User: The target is the gliding motility protein GldC from an unclassified Candidatus Dadabacteria, possibly just one domain of it.

Target sequence: MSKKAEIKFTVELDEDNIPDAIYWEATEADFSGKKPCDSIMISIWDREERNALCIDLWTKSMEVGEMNAHFYLTMMKMAETYERATQNKELVKMIKDFAHNFAKKVDETFNS

Starting minibinder: RRIRLGAMTLEEILEMLEEAQRRLADNPHVELRVSLDEGRRRITIRLIFNGDDDLAVYFVFFFAR

Structure prediction before any mutation:
């Protein structure tokens, strides 16, 4: 039985054609309607090229501190996904350790 | 001290999306549809995942949490 799933992003542009709002919705989300967001990062394993195909964008209201948080949280989620997919706890720990070191370095850089 | 993030321009976004569409053109499992409504200043980006039950399970699990 074939199944389709969809995620839709609506990007609103300001008068200078810069994204100032993004909304997302998905067929299998646990909410109805659309939700706002300020940054998206999508990675698709391109089977033909055997490489990651990335689609990334963000609104003009996104700041470096928020982007740093987005990256940290994404790395932690990637570790979670990797564990689910592979059960390789050693490599999961490596990813998590890297994410924690990233967060520490961010704190040292922007709070000193 | 806040540090500004570089802005994404419409041209950069469209170039990225066109490249992604080219790379996905022959993919039987992922379709990328993009539309630009210039009057409303709105881009719609739709990722459609069409596959067997295993692909649908990964999509549901990843986004439903």
């Amino acid at each position: 039985m074939s199944k389709k799933a969809e995620i839709k992003f609506t990007v609103e542009l300001d008068e200078d054609n810069i994204p100032d709002a993004i909304y997302w919705e998905a067929t299998e989300a646990d909410f109805s309607g659309k939700k706002p967001c300020d940054s998206i990062m999508i990675s698709i394993w391109d089977r033909e090229e055997r490489n990651a195909l990335c689609i990334d964008l963000w609104t003009k209201s996104m700041e470096v501190g928020e982007m740093n948080a987005h990256f940290y949280l994404t790395m932690m989620k990637m570790a979670e996904t990797y564990e689910r997919a592979t059960q390789n706890k050693e490599l999961v720990k490596m990813i998590k350790d890297f994410a924690h070191n990233f967060a520490k370095k961010v704190d040292e850089t922007f709070n000193s | 001290r806040r540090i500004r993030l570089g802005a994404m321009t419409l041209e950069e976004i469209l170039e990225m999306l066109e490249e992604a569409q080219r790379r996905l053109a022959d993919n039987p499992h992922v379709e990328l549809r993009v539309s630009l409504d210039e009057g409303r200043r709105r881009i719609t980006i739709r990722l459609i995942f069409n596959g067997d039950d295993d692909l649908a399970v990964y999509f549901v699990f990843f986004f439903a949490r």

How does this design sit?

Model: All structures and binding outcomes here come from predicted interfaces, not from measurements. The binder's second strand, residues 41 to 50, pairs through backbone hydrogen bonds with the target strand from A5 to L13. Alongside it, the binder's helix lays M16, A20 and L24 over a hydrophobic patch formed by target I44, L53 and I55. The binder's N-terminal loop runs past target W58 to V64.

User: What does I3S+V60S do to the binder?

Model: It outperforms the starting design in silico and becomes the incumbent. Binder S3 keeps the backbone hydrogen bond to target V64, though it no longer reaches F110. Binder V60 has no lasting contact, whereas S60 hydrogen-bonds to target K77. That polar link may explain the gain, but the substitutions are not tested separately.

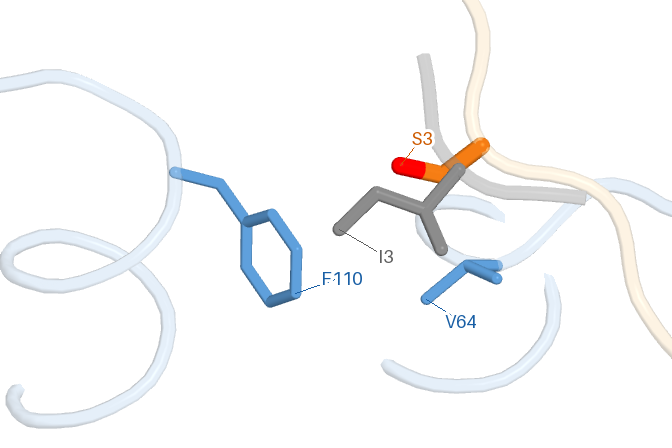
I3S beside target V64 and F110, with the old side chain gray, the new one orange and target residues blue. Dashes in these pictures mark polar contacts in a single prediction; some don't hold up in repeat predictions, and the text doesn't count them.

User: And S3V+L5V?

Model: Predicted affinity holds steady, so the incumbent stays. Binder V3 meets target V64 just as serine does. V5 remains against target M62, V64 and M67, trades E63 for W58 and adds a backbone hydrogen bond to M62. A smaller hydrophobic side chain seems adequate here.

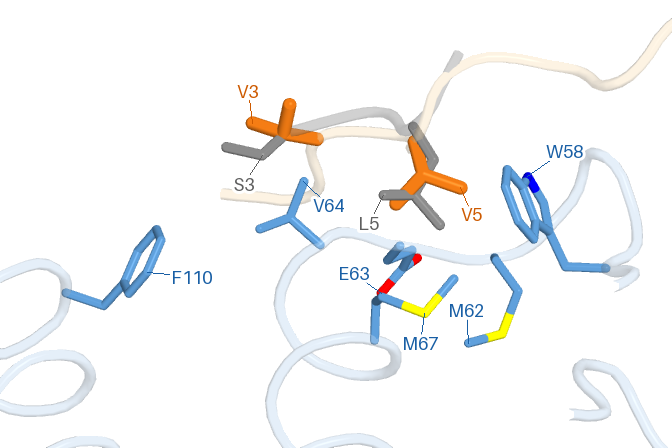
L5V and S3V with target W58, M62, E63, V64, M67 and F110.

User: How about L36G+I48Y?

Model: This variant comes out behind in the prediction. Binder position 36 is off the interface either way, and Y48 rests against target E6 as isoleucine does, so these contacts explain little. Glycine may loosen the binder's first strand, and binder R46 now sits near the like-charged target K8.

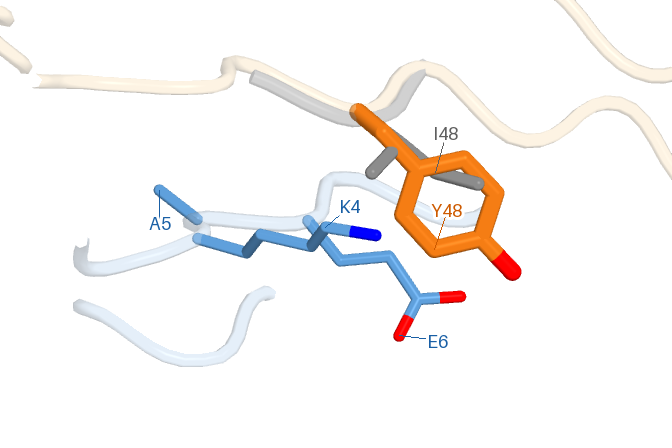
I48Y next to target K4, A5 and E6.

User: What happens with R2K+A7L?

Model: The calculation has no preference, and the incumbent remains. In these two designs, neither R2 nor K2 holds on to the target. Binder L7 keeps alanine's contact with target I18 and also reaches K60, with no evident benefit.

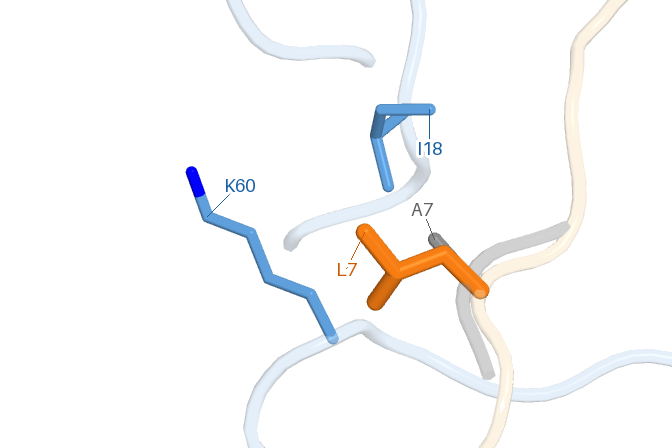
A7L with target I18 and K60.

User: What about R41S+R46K, both in the pairing strand?

Model: It is expected to be a weaker binder. Binder R41 lies along target L13, D14 and E15 and hydrogen-bonds to the backbone of L13 and D14, while serine keeps only the main-chain pairing with L13. Binder K46 still touches target K8 but lacks arginine's salt bridge to E6. Either loss could matter.

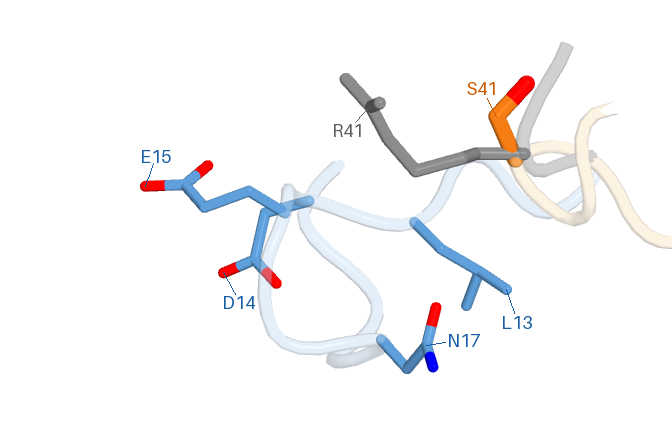
R41S near target L13, D14, E15 and N17.

User: And R41A+R42H?

Model: Predicted affinity falls. Binder A41, like serine, retains only the backbone pairing with target L13. H42 touches target E12 but gives up arginine's salt bridge to it and the contact with T10. Stripping positive charge from beside this acidic stretch is a plausible cause.

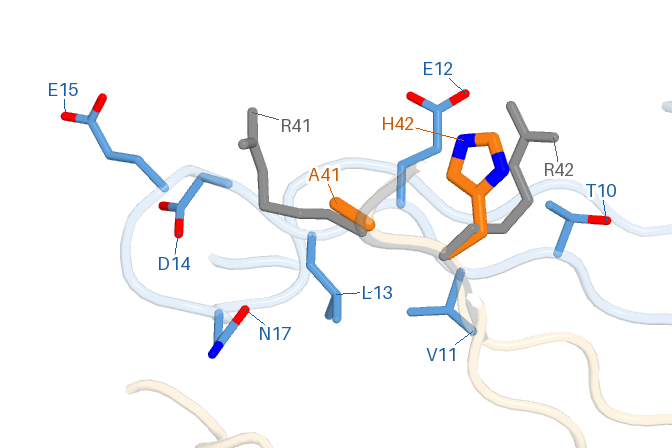
R41A and R42H along target T10 through E15, plus N17.

User: How does L47Q+F49Y fare?

Model: It underperforms in silico by a wide margin. Binder residues 47 and 49 keep their backbone bonds to target I7 and A5, but Q47 loses leucine's contact with target I42. A polar amide probably suits this hydrophobic spot poorly, and tyrosine's hydroxyl may add to the cost.

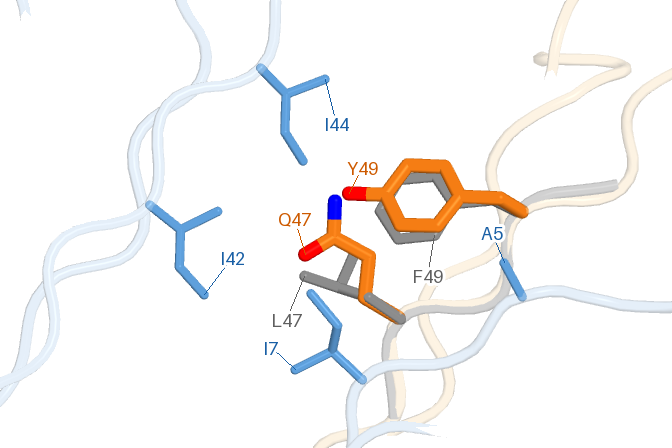
L47Q and F49Y with target A5, I7, I42 and I44.

User: What does R2I+V30K give?

Model: The calculation disfavors it. Binder position 2 stays clear of the target. V30 only grazes target I44, whereas K30 presses against it, and binder L47 shifts from target I42 to I44. Binder F61 also leaves target W24. A charge beside the hydrophobic patch may be unsettling the packing.

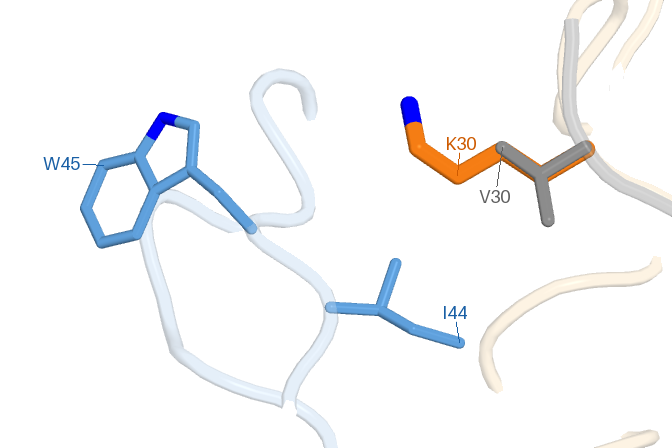
V30K beside target I44 and W45.

User: And L5A+R41Y?

Model: This one falls behind the incumbent in the prediction. Binder A5 touches and backbone-bonds to target M62 but loses leucine's reach to E63, V64 and M67. Y41 stays with target L13 while dropping D14 and E15. Both sites thin out, so neither can be blamed alone.

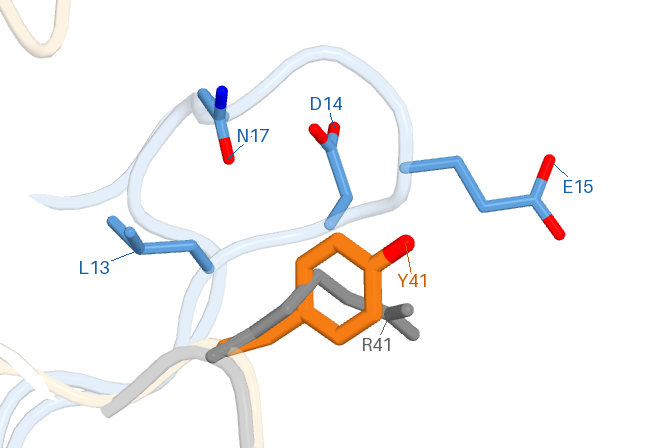
R41Y with target L13, D14, E15 and N17.

User: What about S3G+R41K?

Model: Predicted affinity is about unchanged, and the incumbent stands. Binder G3 loses the backbone bond to target V64 and hardly brushes it. K41 preserves the contacts with target L13, D14 and E15 and hydrogen-bonds to N17. Unlike serine, alanine or tyrosine, lysine is both long and positive, which likely lets it stand in for arginine.

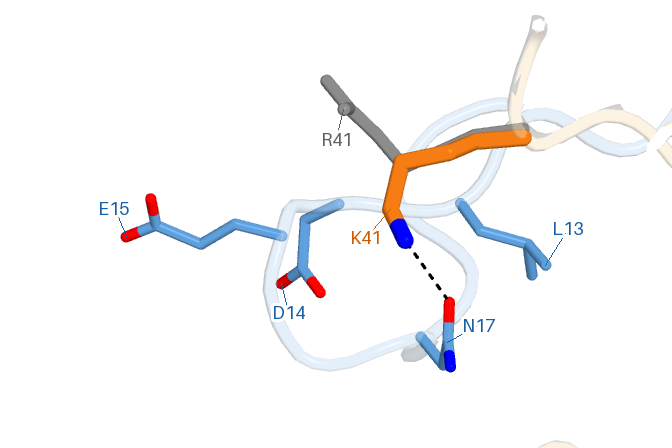
R41K near target L13, D14, E15 and N17.

User: How does L5I+F62L compare?

Model: It comes out level in the prediction and is not carried forward. Binder I5 keeps target M62 and V64, gaining W58 while losing E63 and M67. L62 gives up phenylalanine's contact with target K77, which appears dispensable.

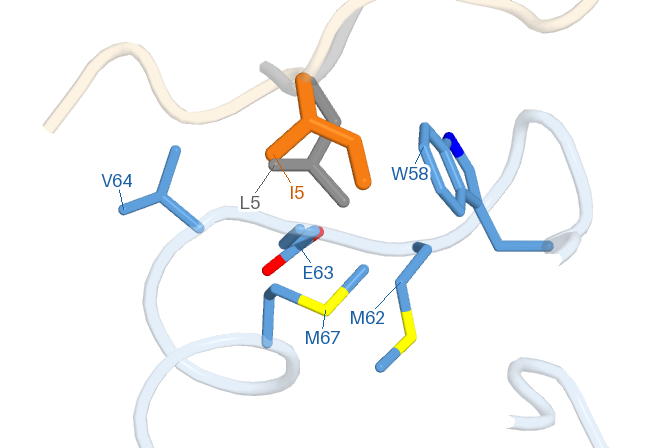
L5I among target W58, M62, E63, V64 and M67.

User: And R23K+R41K?

Model: It ties in silico, leaving the incumbent in place. Binder K23, in the helix, still leans on target L53 but lacks arginine's salt bridge to D46. K41 again covers target L13, D14 and E15 and bonds to N17, consistent with lysine being a workable replacement.

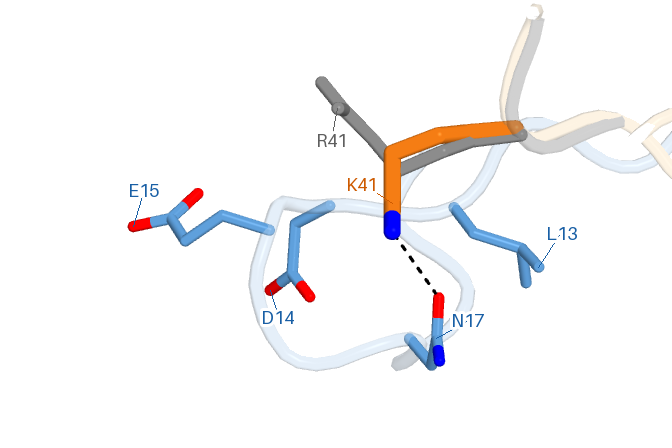
R41K with target L13, D14, E15 and N17.

User: What comes of L32E+D53E?

Model: The variant is expected to bind more weakly. Binder L32, in the first strand, sits against target I55, which E32 scarcely reaches. Binder D53 only skims target M1, and E53 has no persistent contact. Putting a carboxylate by the hydrophobic patch seems the likelier problem.

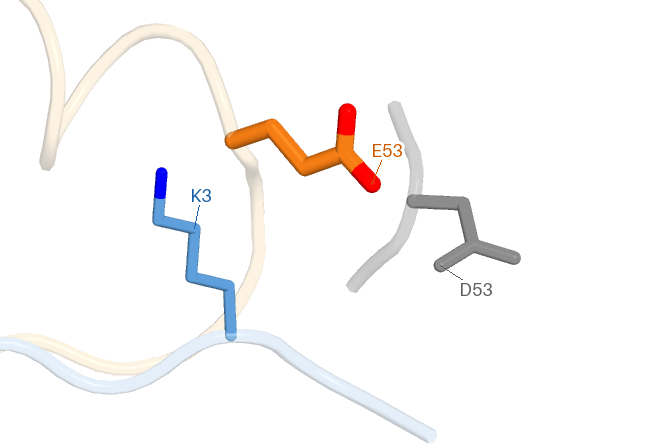
D53E near target K3, with the old binder laid onto the new pose.

User: What about R42E+F59A?

Model: The calculation rates it on a par with the incumbent, which stays. Binder E42 keeps target T10 but replaces the salt bridge to E12 with a like-charge pairing. A59 loses phenylalanine's contacts with target I7 and E28, though binder F63 picks up E28. Neither original side chain looks essential, which suggests that the drop with R41A+R42H owes more to position 41.

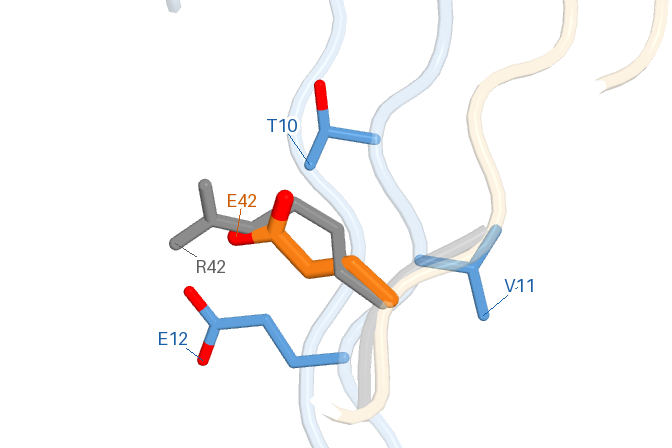
R42E with target T10, V11 and E12.

User: And L10A+R23K?

Model: Predicted affinity stays about the same, so the incumbent is kept. Binder A10 retains leucine's contacts with target L13 and N17, including the backbone bond to N17, so bulk seems unnecessary there. K23 again touches target L53 without bridging to D46, at no apparent cost.

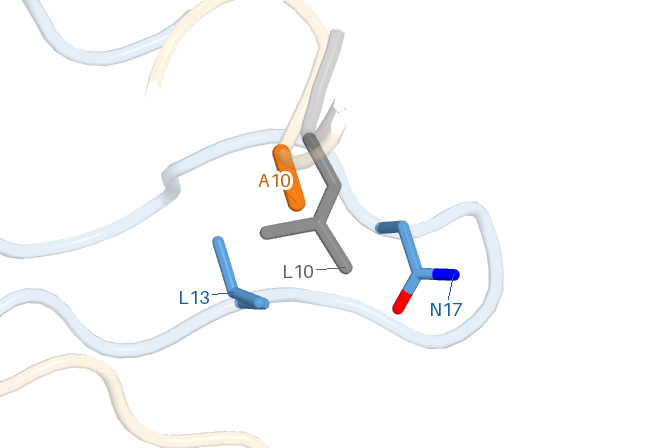
L10A beside target L13 and N17.

User: How does L17H+S60P do?

Model: It is strongly disfavored by the calculation. Binder H17 brings a polar ring against target I55, which leucine only approaches, and binder L10 loses its contact with target L13 and its backbone bond to N17. P60 forfeits the hydrogen bond to target K77 and merely skims R84. A disturbed helix, a stiffened loop or both could be responsible.

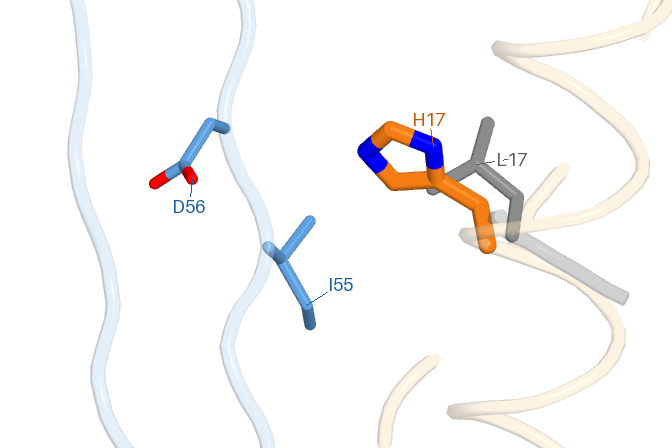
L17H with target I55 and D56.

User: What about L5F+I45P?

Model: It underperforms in silico. Binder F5 makes much the same contacts as valine at that site, with target W58, M62, V64 and M67. P45 still touches and backbone-bonds to target F9, so the local contacts give no clear reason. Proline has no amide hydrogen and may strain the paired strand. Binder L32 also slips off target I55, and binder A7 off I18.

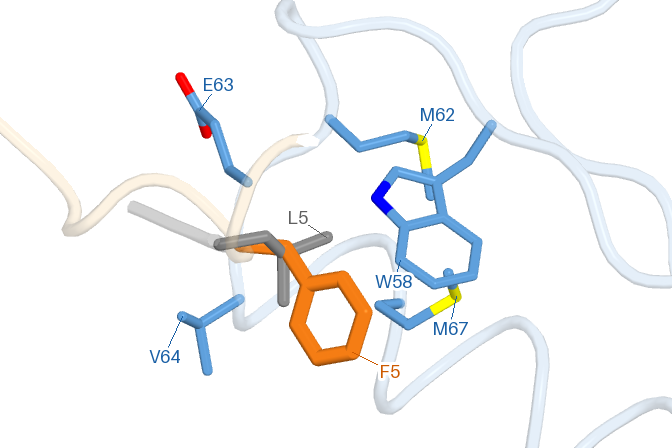
L5F among target W58, M62, E63, V64 and M67.

User: And L5N+G51E?

Model: It comes out ahead in the prediction and becomes the incumbent. Binder N5 abandons leucine's contacts with target E63, V64 and M67, instead hydrogen-bonding to W58 and to the backbone of T59, K60 and M62. The loop rearranges, with binder S3 moving to target I18 and binder A7 to W58. E51 keeps glycine's backbone bond to target K3 and now also rests against it, despite the nearby negative charge of target E28. Asparagine's amide suits exposed backbone, but either substitution could supply the gain.

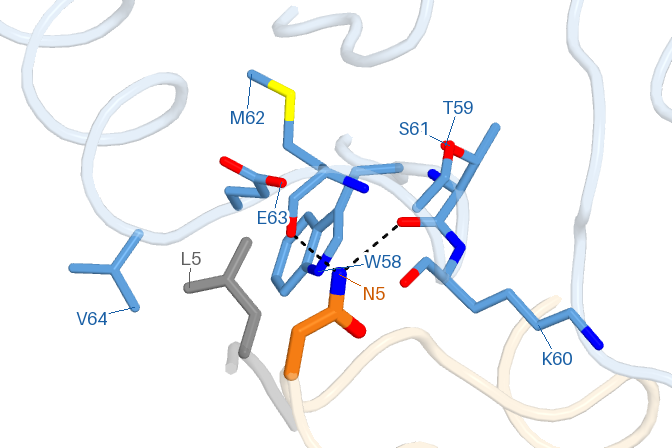
L5N with the target stretch from W58 to V64.

User: Which design is best overall?

Model: The one carrying I3S+L5N+G51E+V60S. It is expected to be a stronger binder than the starting design, and its interface is predicted with confidence.

Final sequence: RRSRNGAMTLEEILEMLEEAQRRLADNPHVELRVSLDEGRRRITIRLIFNEDDDLAVYFSFFFAR

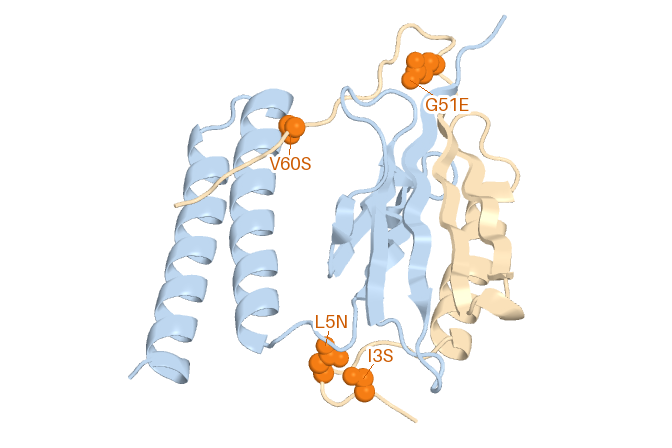
The whole final complex, with the target pale blue, the binder pale orange and side chains that differ from the start as orange spheres.

User: So what does this target want from a binder?

Model: The predictions favor an unbroken strand pairing, through binder positions 41, 43, 45, 47, 49 and 51, with the target from L13 back to K3. They favor a long, positive side chain at 41, either arginine or lysine, beside target D14 and E15. They also favor nonpolar residues at binder 47, by target I42, and at 16, 20 and 24, over target I44, L53 and I55, though the helix trio is never varied.

In the binder's loops, the preferred design has asparagine at 5 for the target backbone around K60, serine at 60 for target K77, serine at 3 and glutamate at 51. These arrive in pairs, so their individual worth is uncertain. Binder positions 10, 23, 42, 59 and 62 appear tolerant.

Variants disfavored by the calculation suggest avoiding polar or charged residues at binder 17, 30, 32 and 47, uncharged replacements at 41, and proline at 45 or 60, although each of these comes with a second substitution.